Designing a minibinder against a Paenibacillus acyl carrier protein

The surface covered on the target, an acyl carrier protein from Paenibacillus, was a hydrophobic patch of helix and loop residues bordered by acidic side chains. A 72-residue minibinder lay across it, mainly through four strands. All structures and effects on binding described here were computed rather than measured, and may be mistaken.

Target sequence: MLLMDVKKELGEVLSNGLASTQIQEELHDDTSLLRDIGLDSVQLIELVVAIEQRFGVAVFDDDLSPDLFDKYDRLCNYILNKVNAR

Starting binder: MEYIKLFRIGNHVLLAELREENGRYVVEANDFRITPEGRAEPVEQLVREEFDTEEEAELAMRLHVRYFRSLA

Folding the sequences together gives this model.
Amino acid sequence: MLLMDVKKELGEVLSNGLASTQIQEELHDDTSLLRDIGLDSVQLIELVVAIEQRFGVAVFDDDLSPDLFDKYDRLCNYILNKVNAR
Amino acid sequence: MEYIKLFRIGNHVLLAELREENGRYVVEANDFRITPEGRAEPVEQLVREEFDTEEEAELAMRLHVRYFRSLA
Repeated sequence: MLLMDVKKELGEVLSNGLASTQIQEELHDDTSLLRDIGLDSVQLIELVVAIEQRFGVAVFDDDLSPDLFDKYDRLCNYILNKVNAR
Repeated sequence: MEYIKLFRIGNHVLLAELREENGRYVVEANDFRITPEGRAEPVEQLVREEFDTEEEAELAMRLHVRYFRSLA
């Protein structure tokens, strides 16, 4: 799986894959999900659940830093590394 | 902002957070139920503590995280 594939798939999760919300903003590599999009705690949990389901990875087992959600590119690289380490 | 930790226990998620608010440090832990549709519904606030220093808040957070990890 390539980083570009992760960016596309995660963009789809954010735009129409979350259970209780839809994120319609443009997602650039430097977009902060916490600051620019403004995800709250519920949306963050739902995002992690959706990531696990969409990519088949175990995110809840890891310690999550707020920095992970500070740049879209950083989150996508995290997901890519989890996918490739399976 | 300083620290976030998620613990999944069955269809529940515990969200522990340490953040700075108005010159104080806040530690919170909240329980959420995950529905079959993937929604996170709030259940209960388990912890809300405020501290004057980051060091105090970090210690409290580590103790709570250790307890929550034992449940997960």

Each mutant was made from, and compared with, the working design, meaning the best one so far. Replaced residues always belonged to the binder.

1. The first mutant had alanine in place of Gly38 and glutamate in place of Ala40. Gly38 had grazed the target, while Ala40 had rested against target Ile45 and Glu46, making a backbone hydrogen bond to the latter. The pair was computed to be strongly unfavorable. No reliable complex emerged, possibly because a larger, negative side chain was poorly suited to sit beside Glu46.

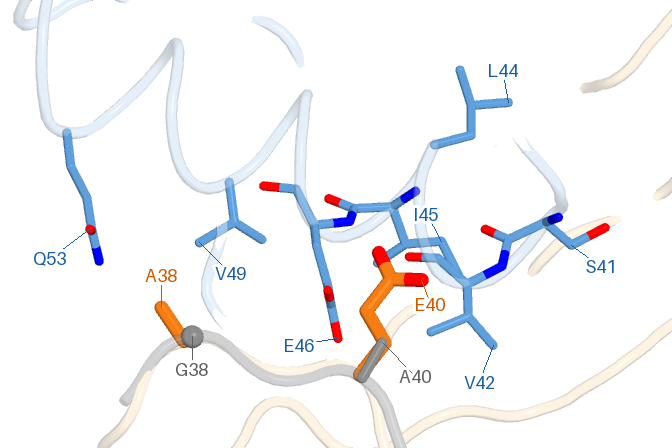
Glutamate in place of Ala40 and alanine in place of Gly38, overlaid on the earlier pose near target Ile45, Glu46 and Val49, with old side chains gray, new ones orange and target residues blue. Dashes in these pictures mark polar contacts in a single prediction; only those that persist from model to model count as bonds in the text.

2. Glutamine went in place of Leu6, which had contacted target Phe60 and Leu64, and aspartate in place of Arg69, which had formed a salt bridge with target Asp63. This was a far poorer predicted binder, with no dependable placement. Burial of a polar group, repulsion from Asp63, or both could have been responsible.

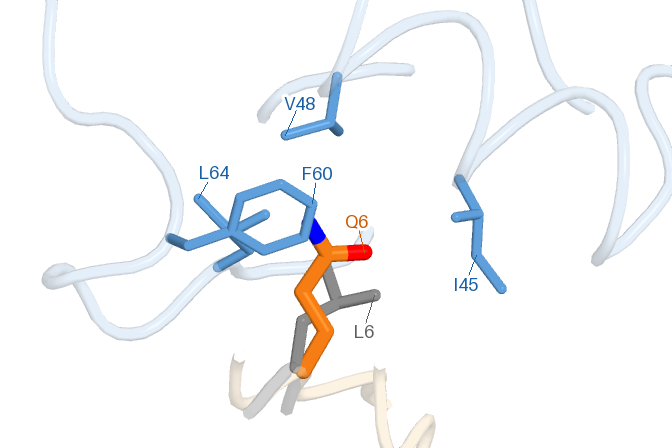
Glutamine in place of Leu6, overlaid on the earlier pose near target Phe60 and Leu64.

3. This mutant carried arginine in place of Ile34, which had lain against target Val49, and aspartate in place of Glu37, a loop residue skimming target Ala19. The modelled interface deteriorated. Arg34 still reached Val49, but among other rearrangements binder Leu6 and Arg8 lost target Phe60. A charged side chain may have been a poor partner for valine.

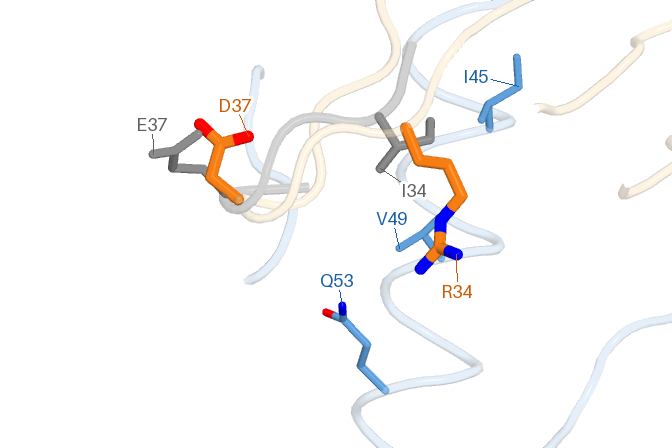
Arginine in place of Ile34 and aspartate in place of Glu37, with target Ile45, Val49 and Gln53.

4. Tyrosine stood in place of Arg8, and methionine in place of Phe32. Arg8 had paired with target Glu52 and touched target Phe60, while Phe32 had covered target Val42 and Ile45. Predicted binding was much poorer, and no trustworthy pose remained. Losing either the salt bridge or the broad ring over the hydrophobic patch could explain this.

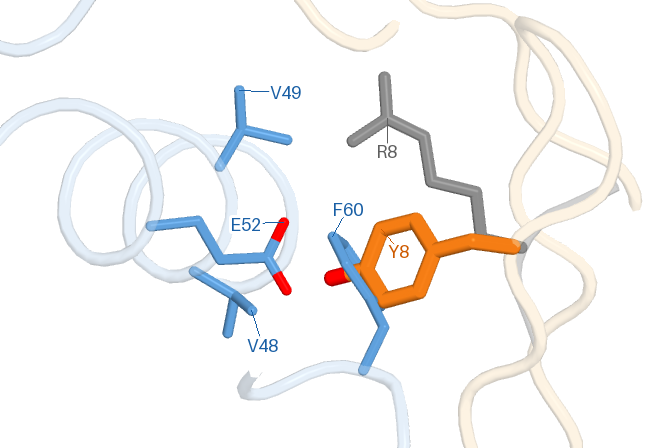
Tyrosine in place of Arg8, overlaid on the earlier pose near target Glu52 and Phe60.

5. Next came isoleucine in place of Met1, which had brushed target Pro66, and alanine in place of Ile34, the partner of target Val49. Together they were computed to be unfavorable. Ile1 settled against Pro66, but Ala34 made no lasting contact, so a methyl group may have been too small for this site.

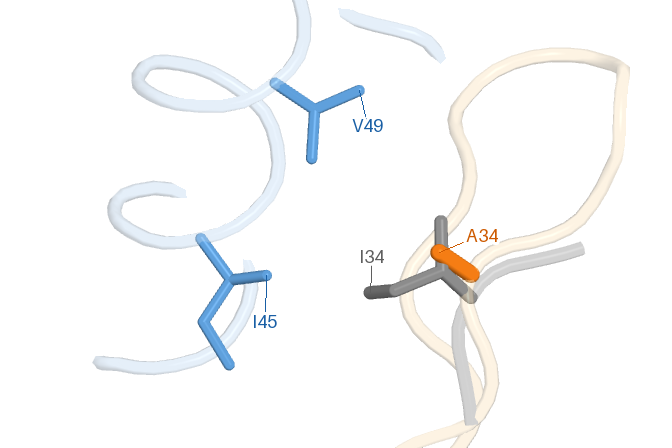
Alanine in place of Ile34, with target Ile45 and Val49.

6. Valine in place of Ile34, over target Val49, was combined with leucine in place of Ala40, over target Ile45 and Glu46. The result was a poorer predicted binder. Leu40 kept the backbone hydrogen bond and also reached target Val42, but the pose shifted and contacts with target Val49 and Phe60 were lost. Extra bulk at position 40 may have displaced the binder.

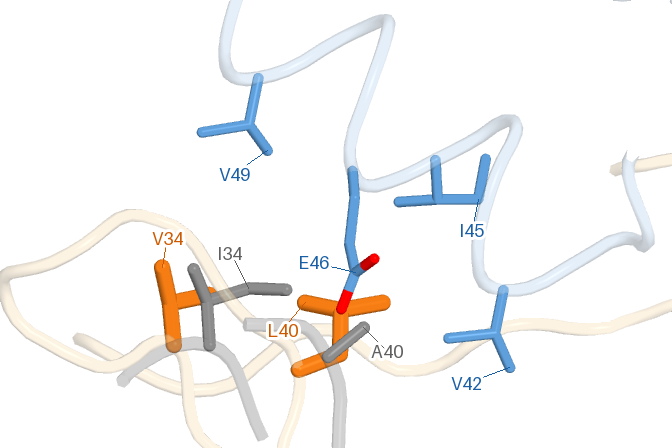
Leucine in place of Ala40 and valine in place of Ile34, with target Val42, Ile45, Glu46 and Val49.

7. The replacements were proline in place of Glu17, serine in place of Gly38 and lysine in place of Arg39. Glu17 had hydrogen-bonded to target Ser41, Gly38 had made only glancing contacts, and Arg39 had leaned on target Ala19. The modelled interface deteriorated. In a shifted pose, Ser38 gained a hydrogen bond to target Gln53, but the bond to Ser41 disappeared. Proline, which lacks a backbone NH, may also have disturbed the second strand.

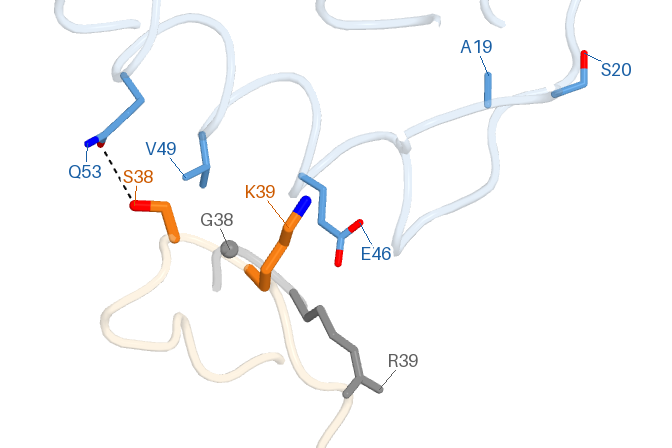
Serine in place of Gly38 and lysine in place of Arg39, with target Ala19, Glu46 and Gln53.

8. Glycine went in place of Tyr3, leucine in place of Ile4 and lysine in place of Arg69. On the target, Tyr3 had grazed Pro66, Ile4 had contacted Leu44 and Pro66, and Arg69 had paired with Asp63. This mutant was a better predicted binder and became the working design. Leu4 additionally reached target Phe69, while binder Met1 and Leu6 gained target Pro66 and Ile45, respectively. Lys69 made no persistent contact. Fuller hydrophobic packing plausibly outweighed the lost salt bridge, although no replacement was tested alone.

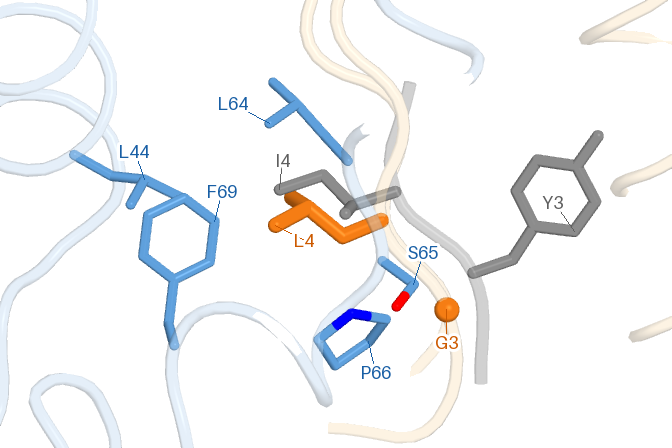
Leucine in place of Ile4 and glycine in place of Tyr3, with target Leu44, Pro66 and Phe69.

9. Leucine in place of Glu37, which had skimmed target Ala19, accompanied glutamate in place of Ala40, the neighbor of target Ile45 and Glu46. The modelled interface deteriorated sharply. The binder adopted a different pose in which neither new residue held the target. As in mutant 1, glutamate beside Glu46 was a likely source of crowding and repulsion.

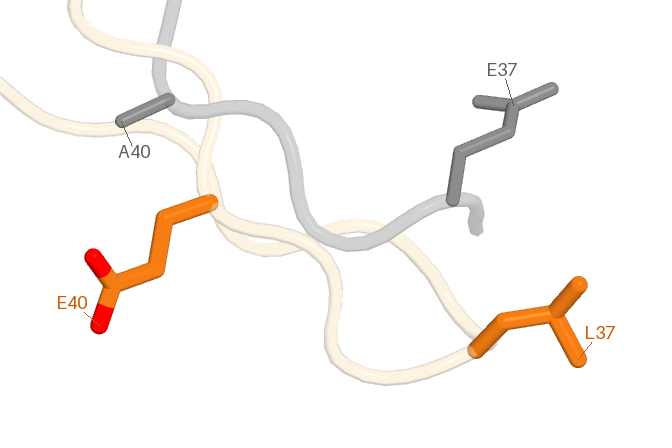
Glutamate in place of Ala40 and leucine in place of Glu37, with the old binder overlaid on the new pose.

10. This mutant had aspartate in place of Leu6, then touching target Ile45, and leucine in place of Phe32, which had spanned target Val42 and Ile45. It was computed to be highly unfavorable, and its position on the target was uncertain. Stripping water from a carboxylate is costly, which probably mattered here, and the missing ring may have contributed.

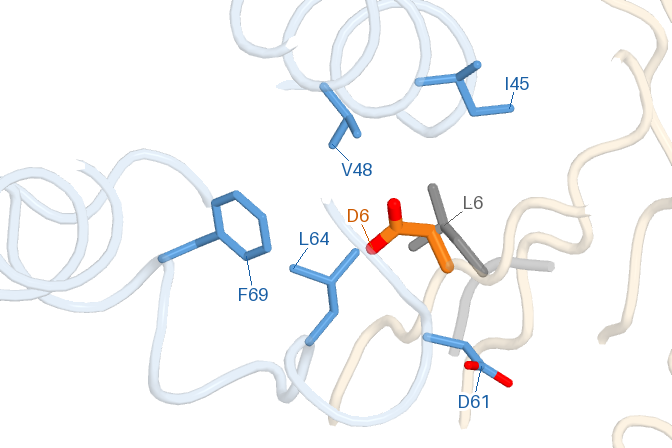
Aspartate in place of Leu6, overlaid on the earlier pose near target Ile45, Val48 and Leu64.

11. Valine in place of Ile34, against target Val49, was paired with isoleucine in place of Glu41, which had no regular target partner. The modelled interface improved, and both replacements entered the working design. Val34 only brushed target Ile45 and Val49, and Ile41 made no stable contact, so the contacts did not explain the gain. The result did suggest that Leu40 had been the liability in mutant 6.

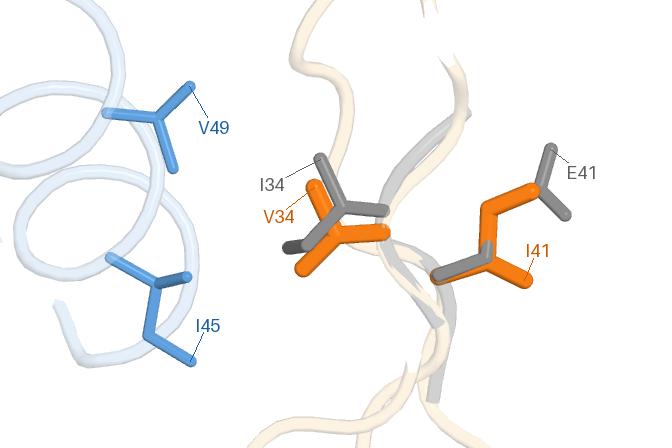
Valine in place of Ile34 and isoleucine in place of Glu41, with target Ile45 and Val49.

12. Serine stood in place of Met1, valine in place of Leu4 and isoleucine in place of Arg8. On the target, Met1 had covered Leu34 and Pro66; Leu4 had sat among Leu44, Ser65, Pro66 and Phe69; and Arg8 had engaged Glu52 and the backbone of Val59. A much poorer predicted binder resulted, without a credible pose. The shorter side chains probably could not sustain the packing, and isoleucine could not supply arginine's polar bonds.

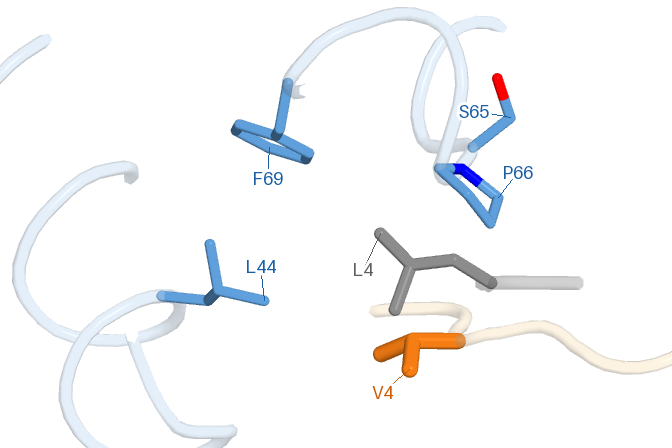
Valine in place of Leu4, with target Leu44, Ser65, Pro66 and Phe69.

13. Isoleucine in place of Glu2 and aspartate in place of Gly3 altered two residues that had lightly touched target Pro66. Predicted binding was essentially unchanged, and the working design was retained. Both new residues remained marginal to the interface, which may explain the tolerance.

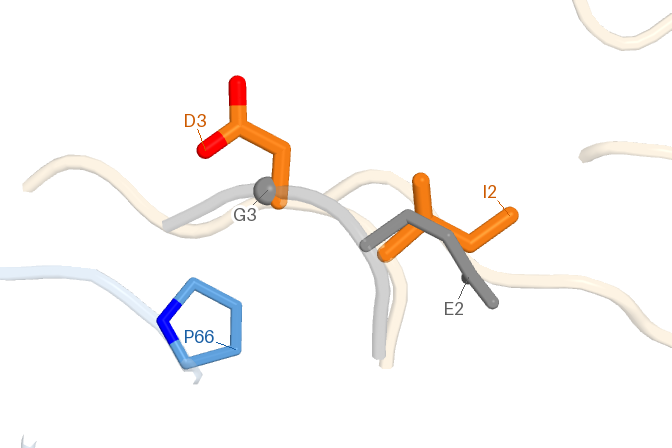
Isoleucine in place of Glu2 and aspartate in place of Gly3, with target Pro66.

14. Here tyrosine went in place of Glu2, serine in place of Leu6 and asparagine in place of Leu15. On the target, Glu2 had grazed Pro66, Leu6 had met Leu64, and Leu15 had lain over Ser41 and Ile45. The combination was computed to be very unfavorable and gave no convincing complex. Exchanging two leucines for polar residues likely removed much of the hydrophobic face.

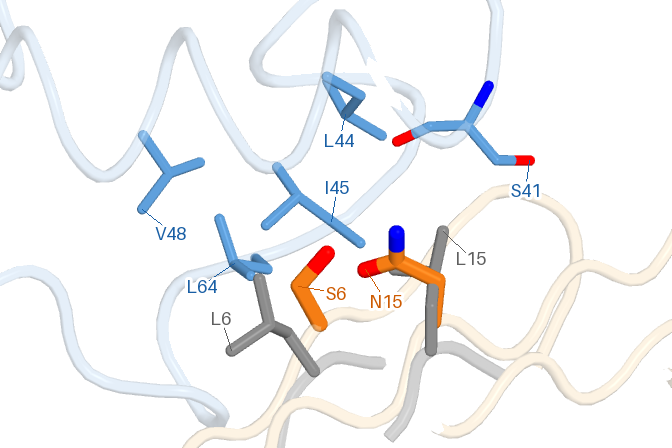
Serine in place of Leu6 and asparagine in place of Leu15, overlaid on the earlier pose near target Ser41, Ile45 and Leu64.

15. Isoleucine in place of Glu2, at the fringe of target Pro66, came with alanine in place of Val65, a helix residue without sustained target contact. This was a better predicted binder and became the working design. Neither position gained contacts, leaving the cause unclear. Since Ile2 had also appeared in the neutral mutant 13, an indirect effect of Ala65 was possible but unproven.

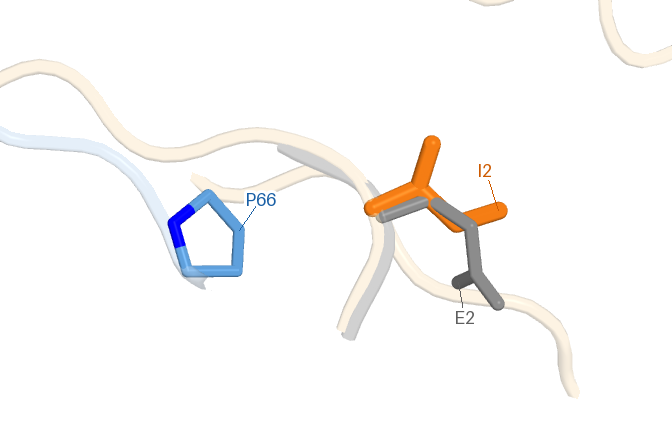
Isoleucine in place of Glu2, with target Pro66.

16. This mutant bore leucine in place of Gly3, tryptophan in place of Phe32 and arginine in place of Ala40. Gly3 had brushed target Pro66, Phe32 and Ala40 had shared target Val42 and Ile45, and Ala40 had also held target Glu46. The modelled interface deteriorated severely, leaving no reliable pose. Two enlarged side chains over the same target helix may have prevented a close approach.

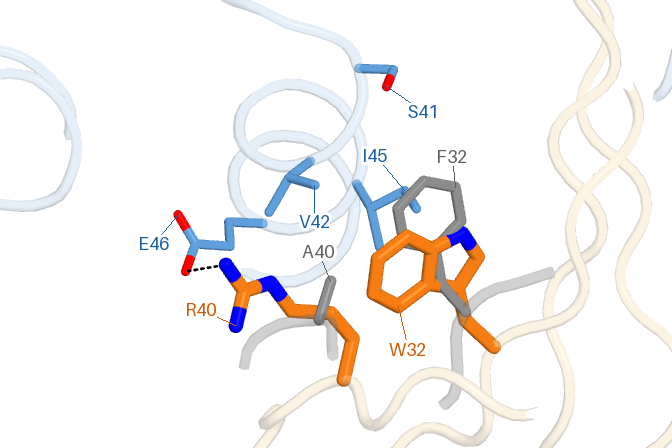
Arginine in place of Ala40 and tryptophan in place of Phe32, with target Val42, Ile45 and Glu46.

17. Aspartate went in place of Leu6, the partner of target Leu64, and alanine in place of Gly38, which had skimmed target Glu46 and Val49. The mutant was a far poorer predicted binder and could not be placed with confidence. This matched the other polar replacements at position 6, although Ala38, also present in mutant 1, may have shared the blame.

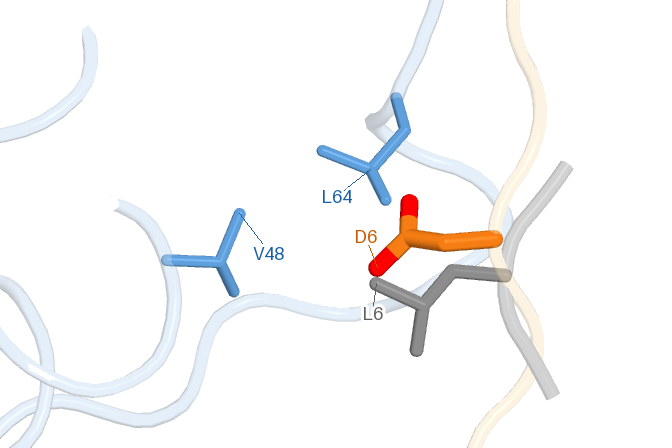
Aspartate in place of Leu6, overlaid on the earlier pose near target Val48 and Leu64.

The best design overall was mutant 15, which also carried the replacements from mutants 8 and 11. It was a far better predicted binder than the start, with a confidently modelled interface.

Final binder: MIGLKLFRIGNHVLLAELREENGRYVVEANDFRVTPEGRAIPVEQLVREEFDTEEEAELAMRLHARYFKSLA

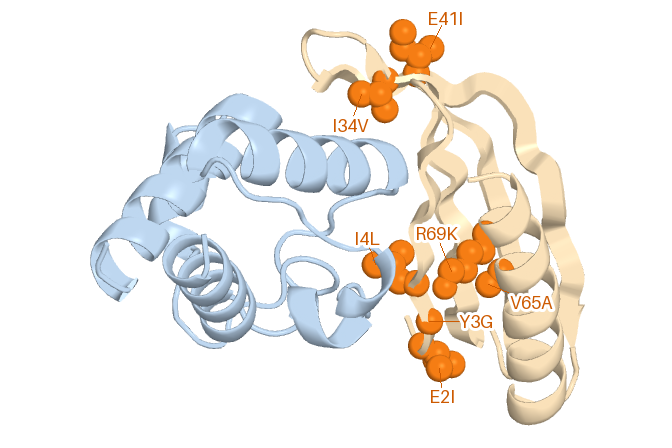
The whole final complex, with the target pale blue, the binder pale orange and side chains that differ from the start as orange spheres.

The predictions favored a hydrophobic binder face with polar bonds at its edges. Binder Val13, Leu15, Phe32 and Ala40 surrounded target Ile45. Leu4 fitted among target Leu44, Pro66 and Phe69, flanked by Met1 on target Leu34 and Pro66 and by Leu6 on target Leu64. At the rim, binder Arg8 and Arg39 formed salt bridges with target Glu52 and Glu46, Glu17 hydrogen-bonded to target Ser41, and the backbone of Ala40 bonded to Glu46.

Because replacements always came in groups, the lessons for single positions remained inferences. The predictions favored keeping binder positions 38 and 40 small, leucine at 4, arginine at 8 and phenylalanine at 32. They disfavored polar residues at 6 and 15, proline at 17, and bulk or charge at 40.